Scientist: What is the target, and where is the site?

Colleague: It is the N-glycosidase Npun_R5314 from Nostoc punctiforme. The binder, a nanobody, sits on a mostly helical surface where leucines lie among charged and polar residues.

Scientist: Here is the target sequence: MTIYFYKVWQPYGCFSNFSPHGIHIQDTYWATVEHYYQAQKFVGSKDAAIIPLIHAAATPEEAAALGRCSTRQLRRDWDLVKTQIMREAVLKKFLTHADIREVLLKTGDELLVENSPTDSFWGCGANKAGLNHLGKTLMSVREEIRNLLSLTGIYE

And the starting nanobody: QVQLQESGGGLVQPGGSLRLSCAASGFTSGYDVMSWVRQAPGEGREWVSFIYQSVDFTYYADSVKGRFTIARDNVKNTLYLLMDSLKSDDTAVYYCAKIEFLPGGRVIIYWGQGTQVTVSS

Predicted complex (target, then binder):
């Protein structure tokens, strides 16, 4: 069975990067994965001054708008590192928040698909032919956490 | 080859403190999870604490939360367990463990030899 997710208010909305499940990374608190991901675009770039504005954004929608502005210079290696950056943030999110961790583990081996009509890299896109890298990241994180719990018996 | 060697165990009075060390040799880049596991006489193994280095996440069993601290020194390749307010129930052999997550969903655990901690009045 395939599990589609998209908006935070819909079933499996906690899988969205917009979900209000904050993470700490290197002593900095980020309100959502989306805030962190968008800020990482500018680490080491000439436009890194946008990072505090993204961090302080009141909503993940505002953070995304700030991070997608076409006039700002992204970090030079963004396409090489963005998938690893996303995986790290998603892993931290589900290690941190026990309630959504249980939701993720209860999906068993189901295919997870971000049903985004506009994002063909992270989601399935309008035609369902997108790369679904967020769904793939969630399934990879699900398997790693499951293996950790099976070995240790913690959170059984 | 990864090798793990614990030290710092011993005899201590209740309420005392100890610091365990785990020296890693045969270093690999896979520091994803390092752990302390203990086994008391006649009991099964208990996972006391782990550190997920790549995402700076730590876990403590309820039995030790607030009393024990896990720490890692990446320069020395050494894992520590700082144990405060020790109780007789903490008497056990303490093992260092490294958990590596490999492609294809495979998992490997490397174990140390163990160090004895005895808390007695």
């Amino acid at each position: 069975m395939t599990i589609y997710f998209y908006k935070v208010w819909q079933p499996y909305g906690c899988f969205s990067n917009f979900s209000p499940h904050g993470i700490h990374i290197q002593d900095t608190y980020w309100a959502t994965v989306e805030h962190y991901y968008q800020a990482q675009k500018f680490v080491g770039s000439k436009d890194a001054a946008i990072i505090p504005l993204i961090h302080a954004a009141a909503t993940p929608e505002e953070a995304a708008a700030l991070g997608r502005c076409s006039t700002r210079q992204l970090r030079r290696d963004w396409d090489l590192v963005k998938t690893q950056i996303m995986r790290e943030a998603v892993l931290k999110k589900f290690l941190t928040h026990a309630d959504i961790r249980e939701v993720l583990l209860k999906t068993g081996d189901e295919l997870l698909v971000e049903n985004s009509p506009t994002d063909s890299f992270w989601g399935c896109g309008a035609n369902k032919a997108g790369l679904n890298h967020l769904g793939k990241t969630l399934m990879s994180v699900r398997e790693e956490i499951r293996n950790l719990l099976s070995l240790t018996g913690i959170y059984e | 080859q990864v090798q793990l060697q614990e030290s710092g165990g011993g005899l201590v009075q209740p309420g005392g403190s100890l610091r365990l060390s785990c020296a890693a040799s045969g270093f690999t880049s896979g520091y994803d999870v390092m752990s302390w596991v203990r086994q008391a006489p006649g009991e099964g193994r208990e996972w006391v604490s782990f550190i997920y280095q790549s995402v700076d996440f730590t876990y403590y069993a309820d039995s030790v939360k607030g009393r024990f601290t896990i720490a890692r020194d990446n320069v020395k390749n050494t894992l520590y367990l700082l144990m405060d307010s020790l109780k007789s129930d903490d008497t056990a052999v303490y093992y260092c463990a490294k958990i590596e997550f490999l492609p294809g969903g495979r998992v490997i655990i490397y174990w140390g030899q163990g160090t004895q901690v005895t808390v007695s009045s």

How do they meet?

Colleague: Numbering runs sequentially along each chain. The binder's CDR2 loop covers target L91, K92, L95 and L148, its CDR3 lies against N147 and L151, and its framework W47 rests on T152 and I154. All structures and effects here are computed, not measured.

Scientist: The first mutant combines Y52R and G105N. What do the original residues do?

Colleague: Binder Y52 lies against target L91, L95 and L148 and hydrogen-bonds to E144, while the G105 backbone bonds to target N147. The mutant is far less likely to bind, by the model. No reliable pose emerges. Arginine may suit the leucines poorly, though either mutation could be responsible.

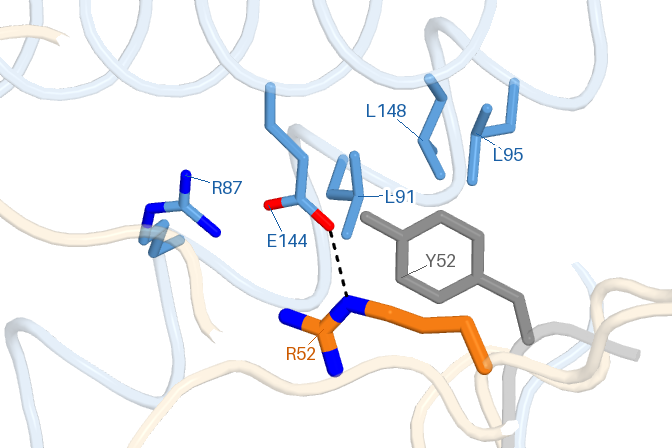
Y52R near target R87, L91, L95, E144 and L148, with the old side chain gray, the new one orange and target residues blue. Here and below, any dashes link polar atoms that lie close in one sampled model; some don't hold up in repeat predictions, and the text doesn't count them.

Scientist: What about F57W, G105Q and I109M?

Colleague: Binder F57 touches target K92 and L95, G105 bonds to N147, and I109 meets L151. Predicted binding is about the same, so the starting design remains the incumbent. W57 and M109 keep those partners, Q105 rests on target E143, and binder Y31 reaches target R87. Positions 57 and 109 seem to tolerate similar side chains.

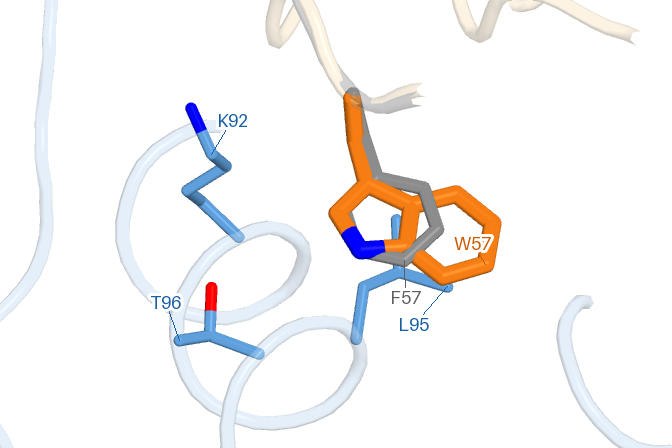
F57W beside target K92, L95 and T96.

Scientist: And V55I with I109V?

Colleague: Binder V55 contacts target E88, L91 and K92, with a backbone hydrogen bond to K92, and I109 touches L151. Predicted binding is stronger, and this becomes the incumbent. The partners are unchanged. Adding a carbon at one position and removing one at the other may refine the fit.

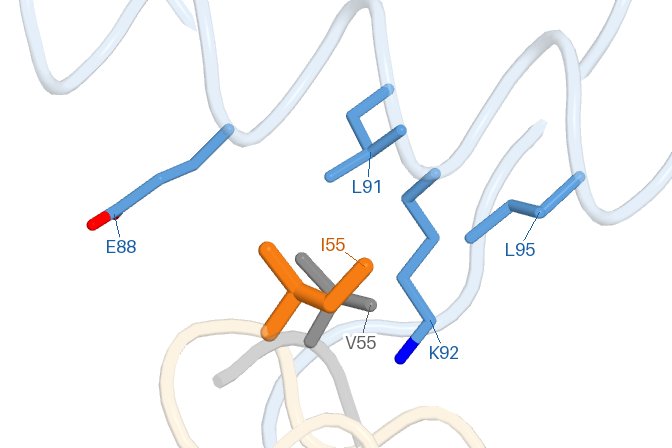
V55I beside target E88, L91, K92 and L95.

Scientist: How does F50L with Y52R fare?

Colleague: Binder F50 covers target L148 and I154, next to Y52 on the leucines and E144. The predicted effect is strongly negative, and both are dropped. The model cannot place the binder with confidence. Both arginine mutants share that result, which casts suspicion on Y52R without isolating it.

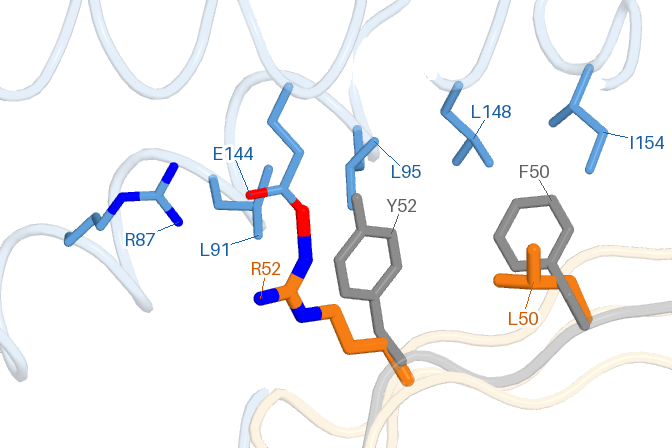
Y52R and F50L with target R87, L91, L95, E144, L148 and I154.

Scientist: What happens with S54H and F101I?

Colleague: Binder S54 grazes target E88, and F101 spans E144, N147 and L148. The modelled interface is about as good as before, so the incumbent stays. H54 settles against E88, I101 retains only E144, and binder Y31 gains hydrogen bonds to target R87 and E144. Gains and losses may cancel.

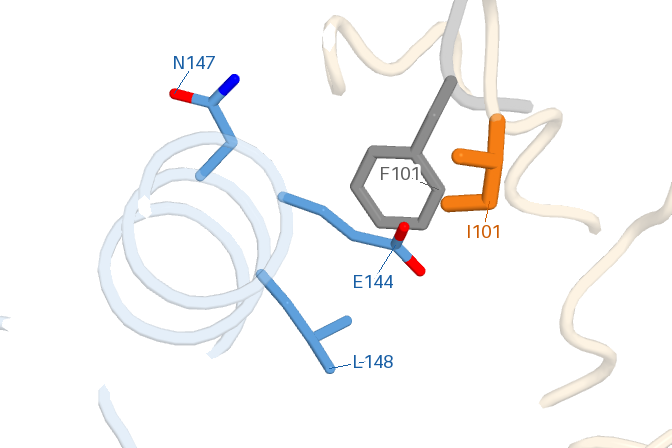
F101I beside target E144, N147 and L148.

Scientist: And Y31L, I55H and V109Y together?

Colleague: In the incumbent, Y31 touches target L91 and E144, I55 meets E88, L91 and K92, and V109 meets L151. By the model, this mutant is much less likely to bind, and it is discarded. Its placement is uncertain. More polar rings may fit badly where aliphatic side chains sat, but the cause is unresolved.

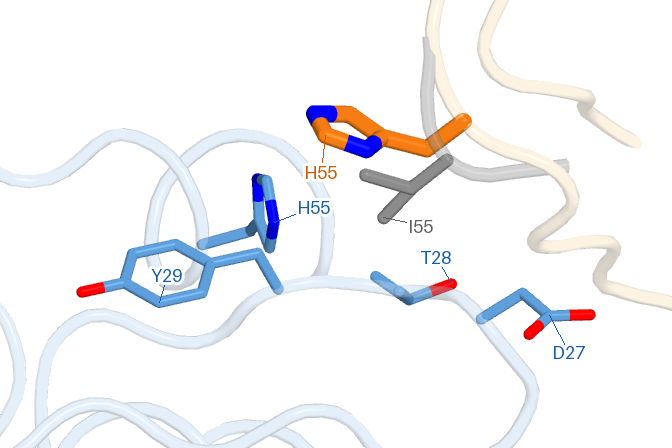
Binder I55H with target D27, T28, Y29 and H55, the old binder superimposed on the new pose.

Scientist: What about S29F, Y31S and D32S, all in CDR1?

Colleague: Of these, only Y31 has steady partners, target L91 and E144. The mutant is predicted to bind more tightly, and all three mutations carry forward. None of the new residues holds a steady contact, so contacts do not explain the gain.

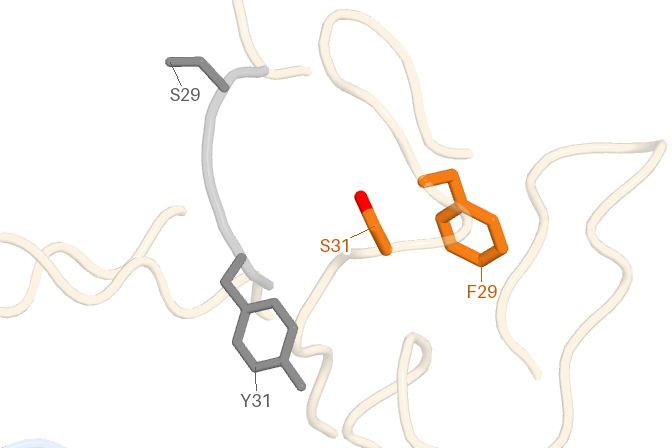
Y31S and S29F, the old binder superimposed on the new pose, with no target residue near enough to draw.

Scientist: How about Y52V with F101M?

Colleague: Binder Y52 bridges the target leucines and E144, and F101 covers E144, N147 and L148. The modelled interface deteriorates sharply, leaving the incumbent in place. M101 keeps its partners, but V52 only brushes the tyrosine's. Binder G105 loses backbone bonds to target E143 and N147, although W47 and Y59 gain contacts at target I154 and Y155. Valine is probably too short here, and it has no hydroxyl for E144.

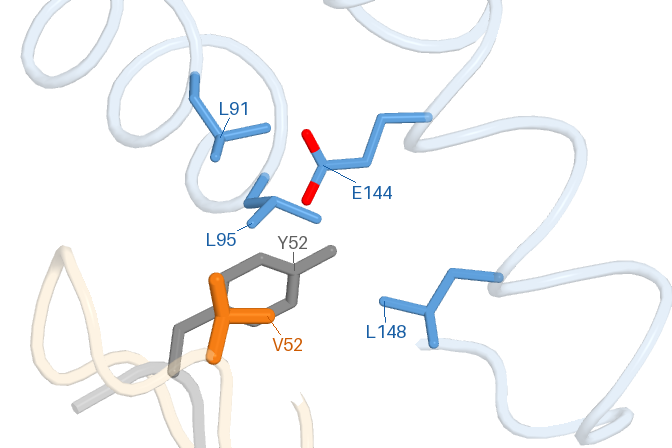
Y52V beside target L91, L95, E144 and L148.

Scientist: What do E100Q and L102F do?

Colleague: Neither original CDR3 residue touches the target consistently. Predicted binding is weaker, so neither mutation is kept. F102 skims target E143, binder G104 bonds to E143 through its backbone, and Y59 reaches target Y155, but Y52 loses target L148. A shift in the loop might disturb the central packing.

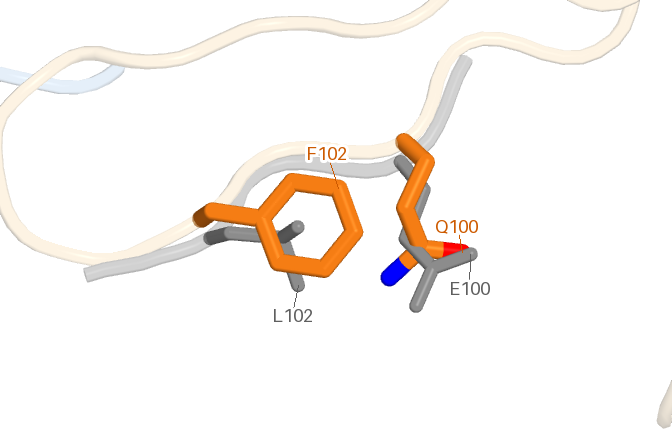
L102F and E100Q, with no target residue close enough to show.

Scientist: And L102F paired with Q53I?

Colleague: Binder Q53, in CDR2, lacks a steady target contact, as does L102. The predicted effect is positive, making this the incumbent. The replacements also lack steady contacts, so the reason is unclear. L102F has now accompanied both a loss and a gain.

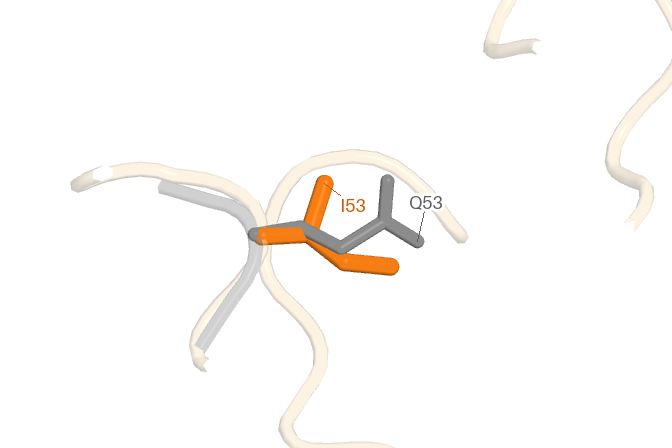
Q53I, with no target residue within drawing range.

Scientist: What if S31Y and V109I restore two starting residues?

Colleague: Binder S31 has no regular partner, and V109 rests on target L151. This mutant is predicted to bind more weakly and is set aside. I109 still meets L151, Y31 grazes target Q84 and E88, and binder S54 and D56 gain hydrogen bonds to target E88 and K92. Those contacts do not explain the decline, though both mutations undo parts of earlier gains.

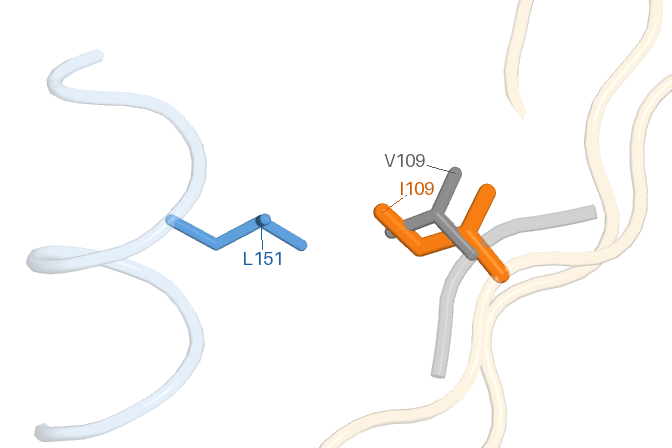
V109I beside target L151.

Scientist: What about Y52A, F57D and G104H?

Colleague: Binder Y52 sits on the target leucines and E144, F57 covers K92 and L95, and the G104 backbone bonds to E143. Binding becomes far less likely, by the model, and the incumbent stands. There is no dependable pose to inspect. Removing two aromatic rings and putting a charge beside target L95 plausibly spoils the nonpolar packing.

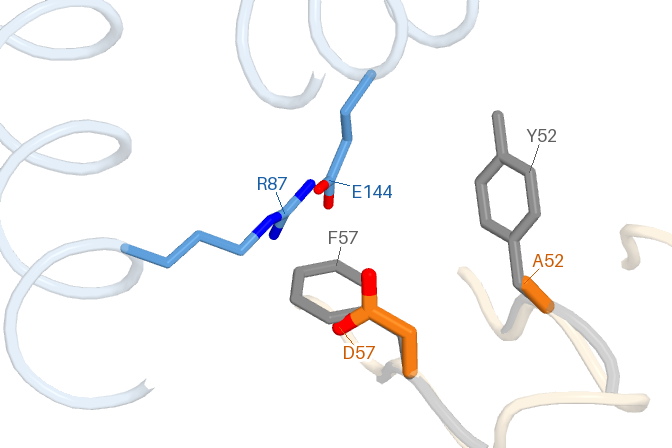
F57D and Y52A with target R87 and E144, the old binder superimposed on the new pose.

Scientist: And Y52W with F101M?

Colleague: Binder Y52 touches target L91, L95, E144 and L148, sharing the last two with F101, which also meets N147. Predicted binding is much weaker, so both are rejected. W52 still bonds to E144 but loses L91, and M101 loses N147. Binder F50 and F57 gain target T152 and T96, while binder D62 approaches the like-charged target E156. The larger ring may shift the binder, though F101M could contribute.

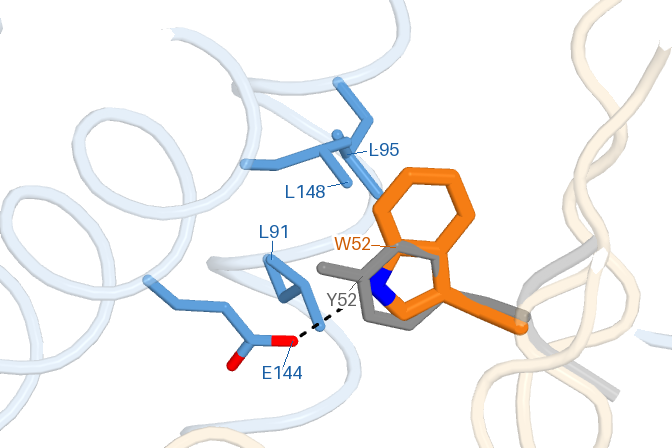
Y52W beside target L91, L95, E144 and L148.

Scientist: How does S31Y with F102L compare?

Colleague: Neither S31 nor F102 contacts the target steadily. Predicted binding is essentially unchanged, and the incumbent stays. Y31 brushes target E88, L102 has no steady partner, and binder Y59 bonds to the backbone of target Y155 and E156. This hints that V109I mattered in the earlier pairing with S31Y, unless F102L compensates here.

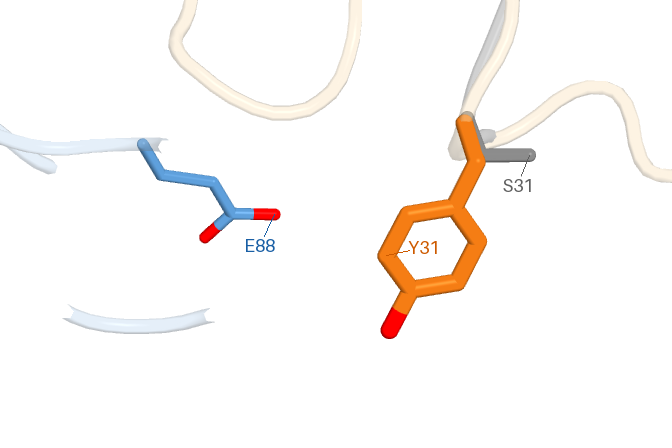
S31Y beside target E88.

Scientist: What about Y59M and G105S?

Colleague: Binder Y59 lies on target I154 and Y155, and the G105 backbone bonds to E143. The modelled interface improves, and both mutations are kept. M59 touches target I154 and E156, while S105 retains the backbone bond and adds a side-chain hydrogen bond to E143. That hydroxyl may help, as may methionine's flexibility, but their effects cannot be separated.

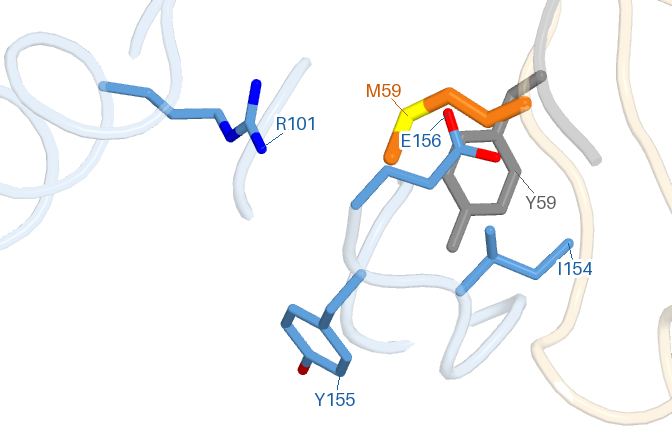
Y59M with target R101, I154, Y155 and E156.

Scientist: Which design is best overall?

Colleague: That one, carrying S29F, Y31S, D32S, Q53I, V55I, Y59M, L102F, G105S and I109V. Its predicted binding is far stronger than the starting design's, and its interface is modelled with confidence.

Its sequence is: QVQLQESGGGLVQPGGSLRLSCAASGFTFGSSVMSWVRQAPGEGREWVSFIYISIDFTMYADSVKGRFTIARDNVKNTLYLLMDSLKSDDTAVYYCAKIEFFPGSRVIVYWGQGTQVTVSS

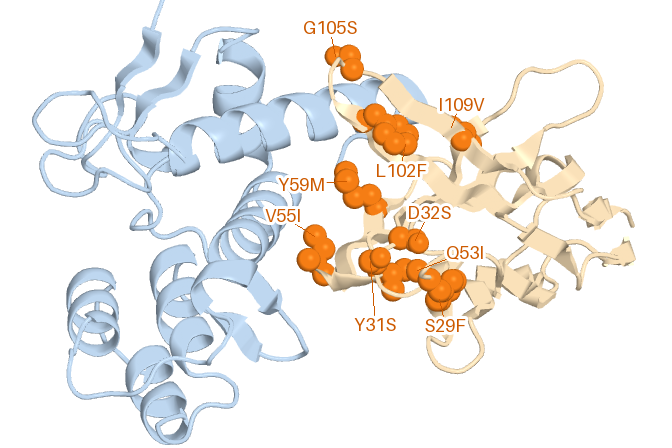
The whole final complex, target pale blue and binder pale orange, with side chains that differ from the start as orange spheres.

Scientist: So what does this target want from a binder?

Colleague: The predictions favor nonpolar cover for its leucines, with hydrogen bonds to the surrounding polar residues. Binder Y52 appears central, offering a ring to target L91, L95 and L148 and a hydroxyl to E144. Aromatic F50, F57 and F101 surround it. Binder I55 supplies a branched side chain for target L91, while W47, I99 and a compact V109 cover target L151. At the edges, the favored design has binder M59 against target I154, V107 against N147, and small G104 and S105 bonding to E143.

The predictions argue most against replacing Y52: mutants with arginine, valine, alanine or tryptophan there all fare much worse, although each carries other mutations too. Charge at binder position 57 and polar rings at 55 and 109 are suspect on thinner evidence. Positions without steady contacts also deserve attention, since changing them can move predicted binding either way.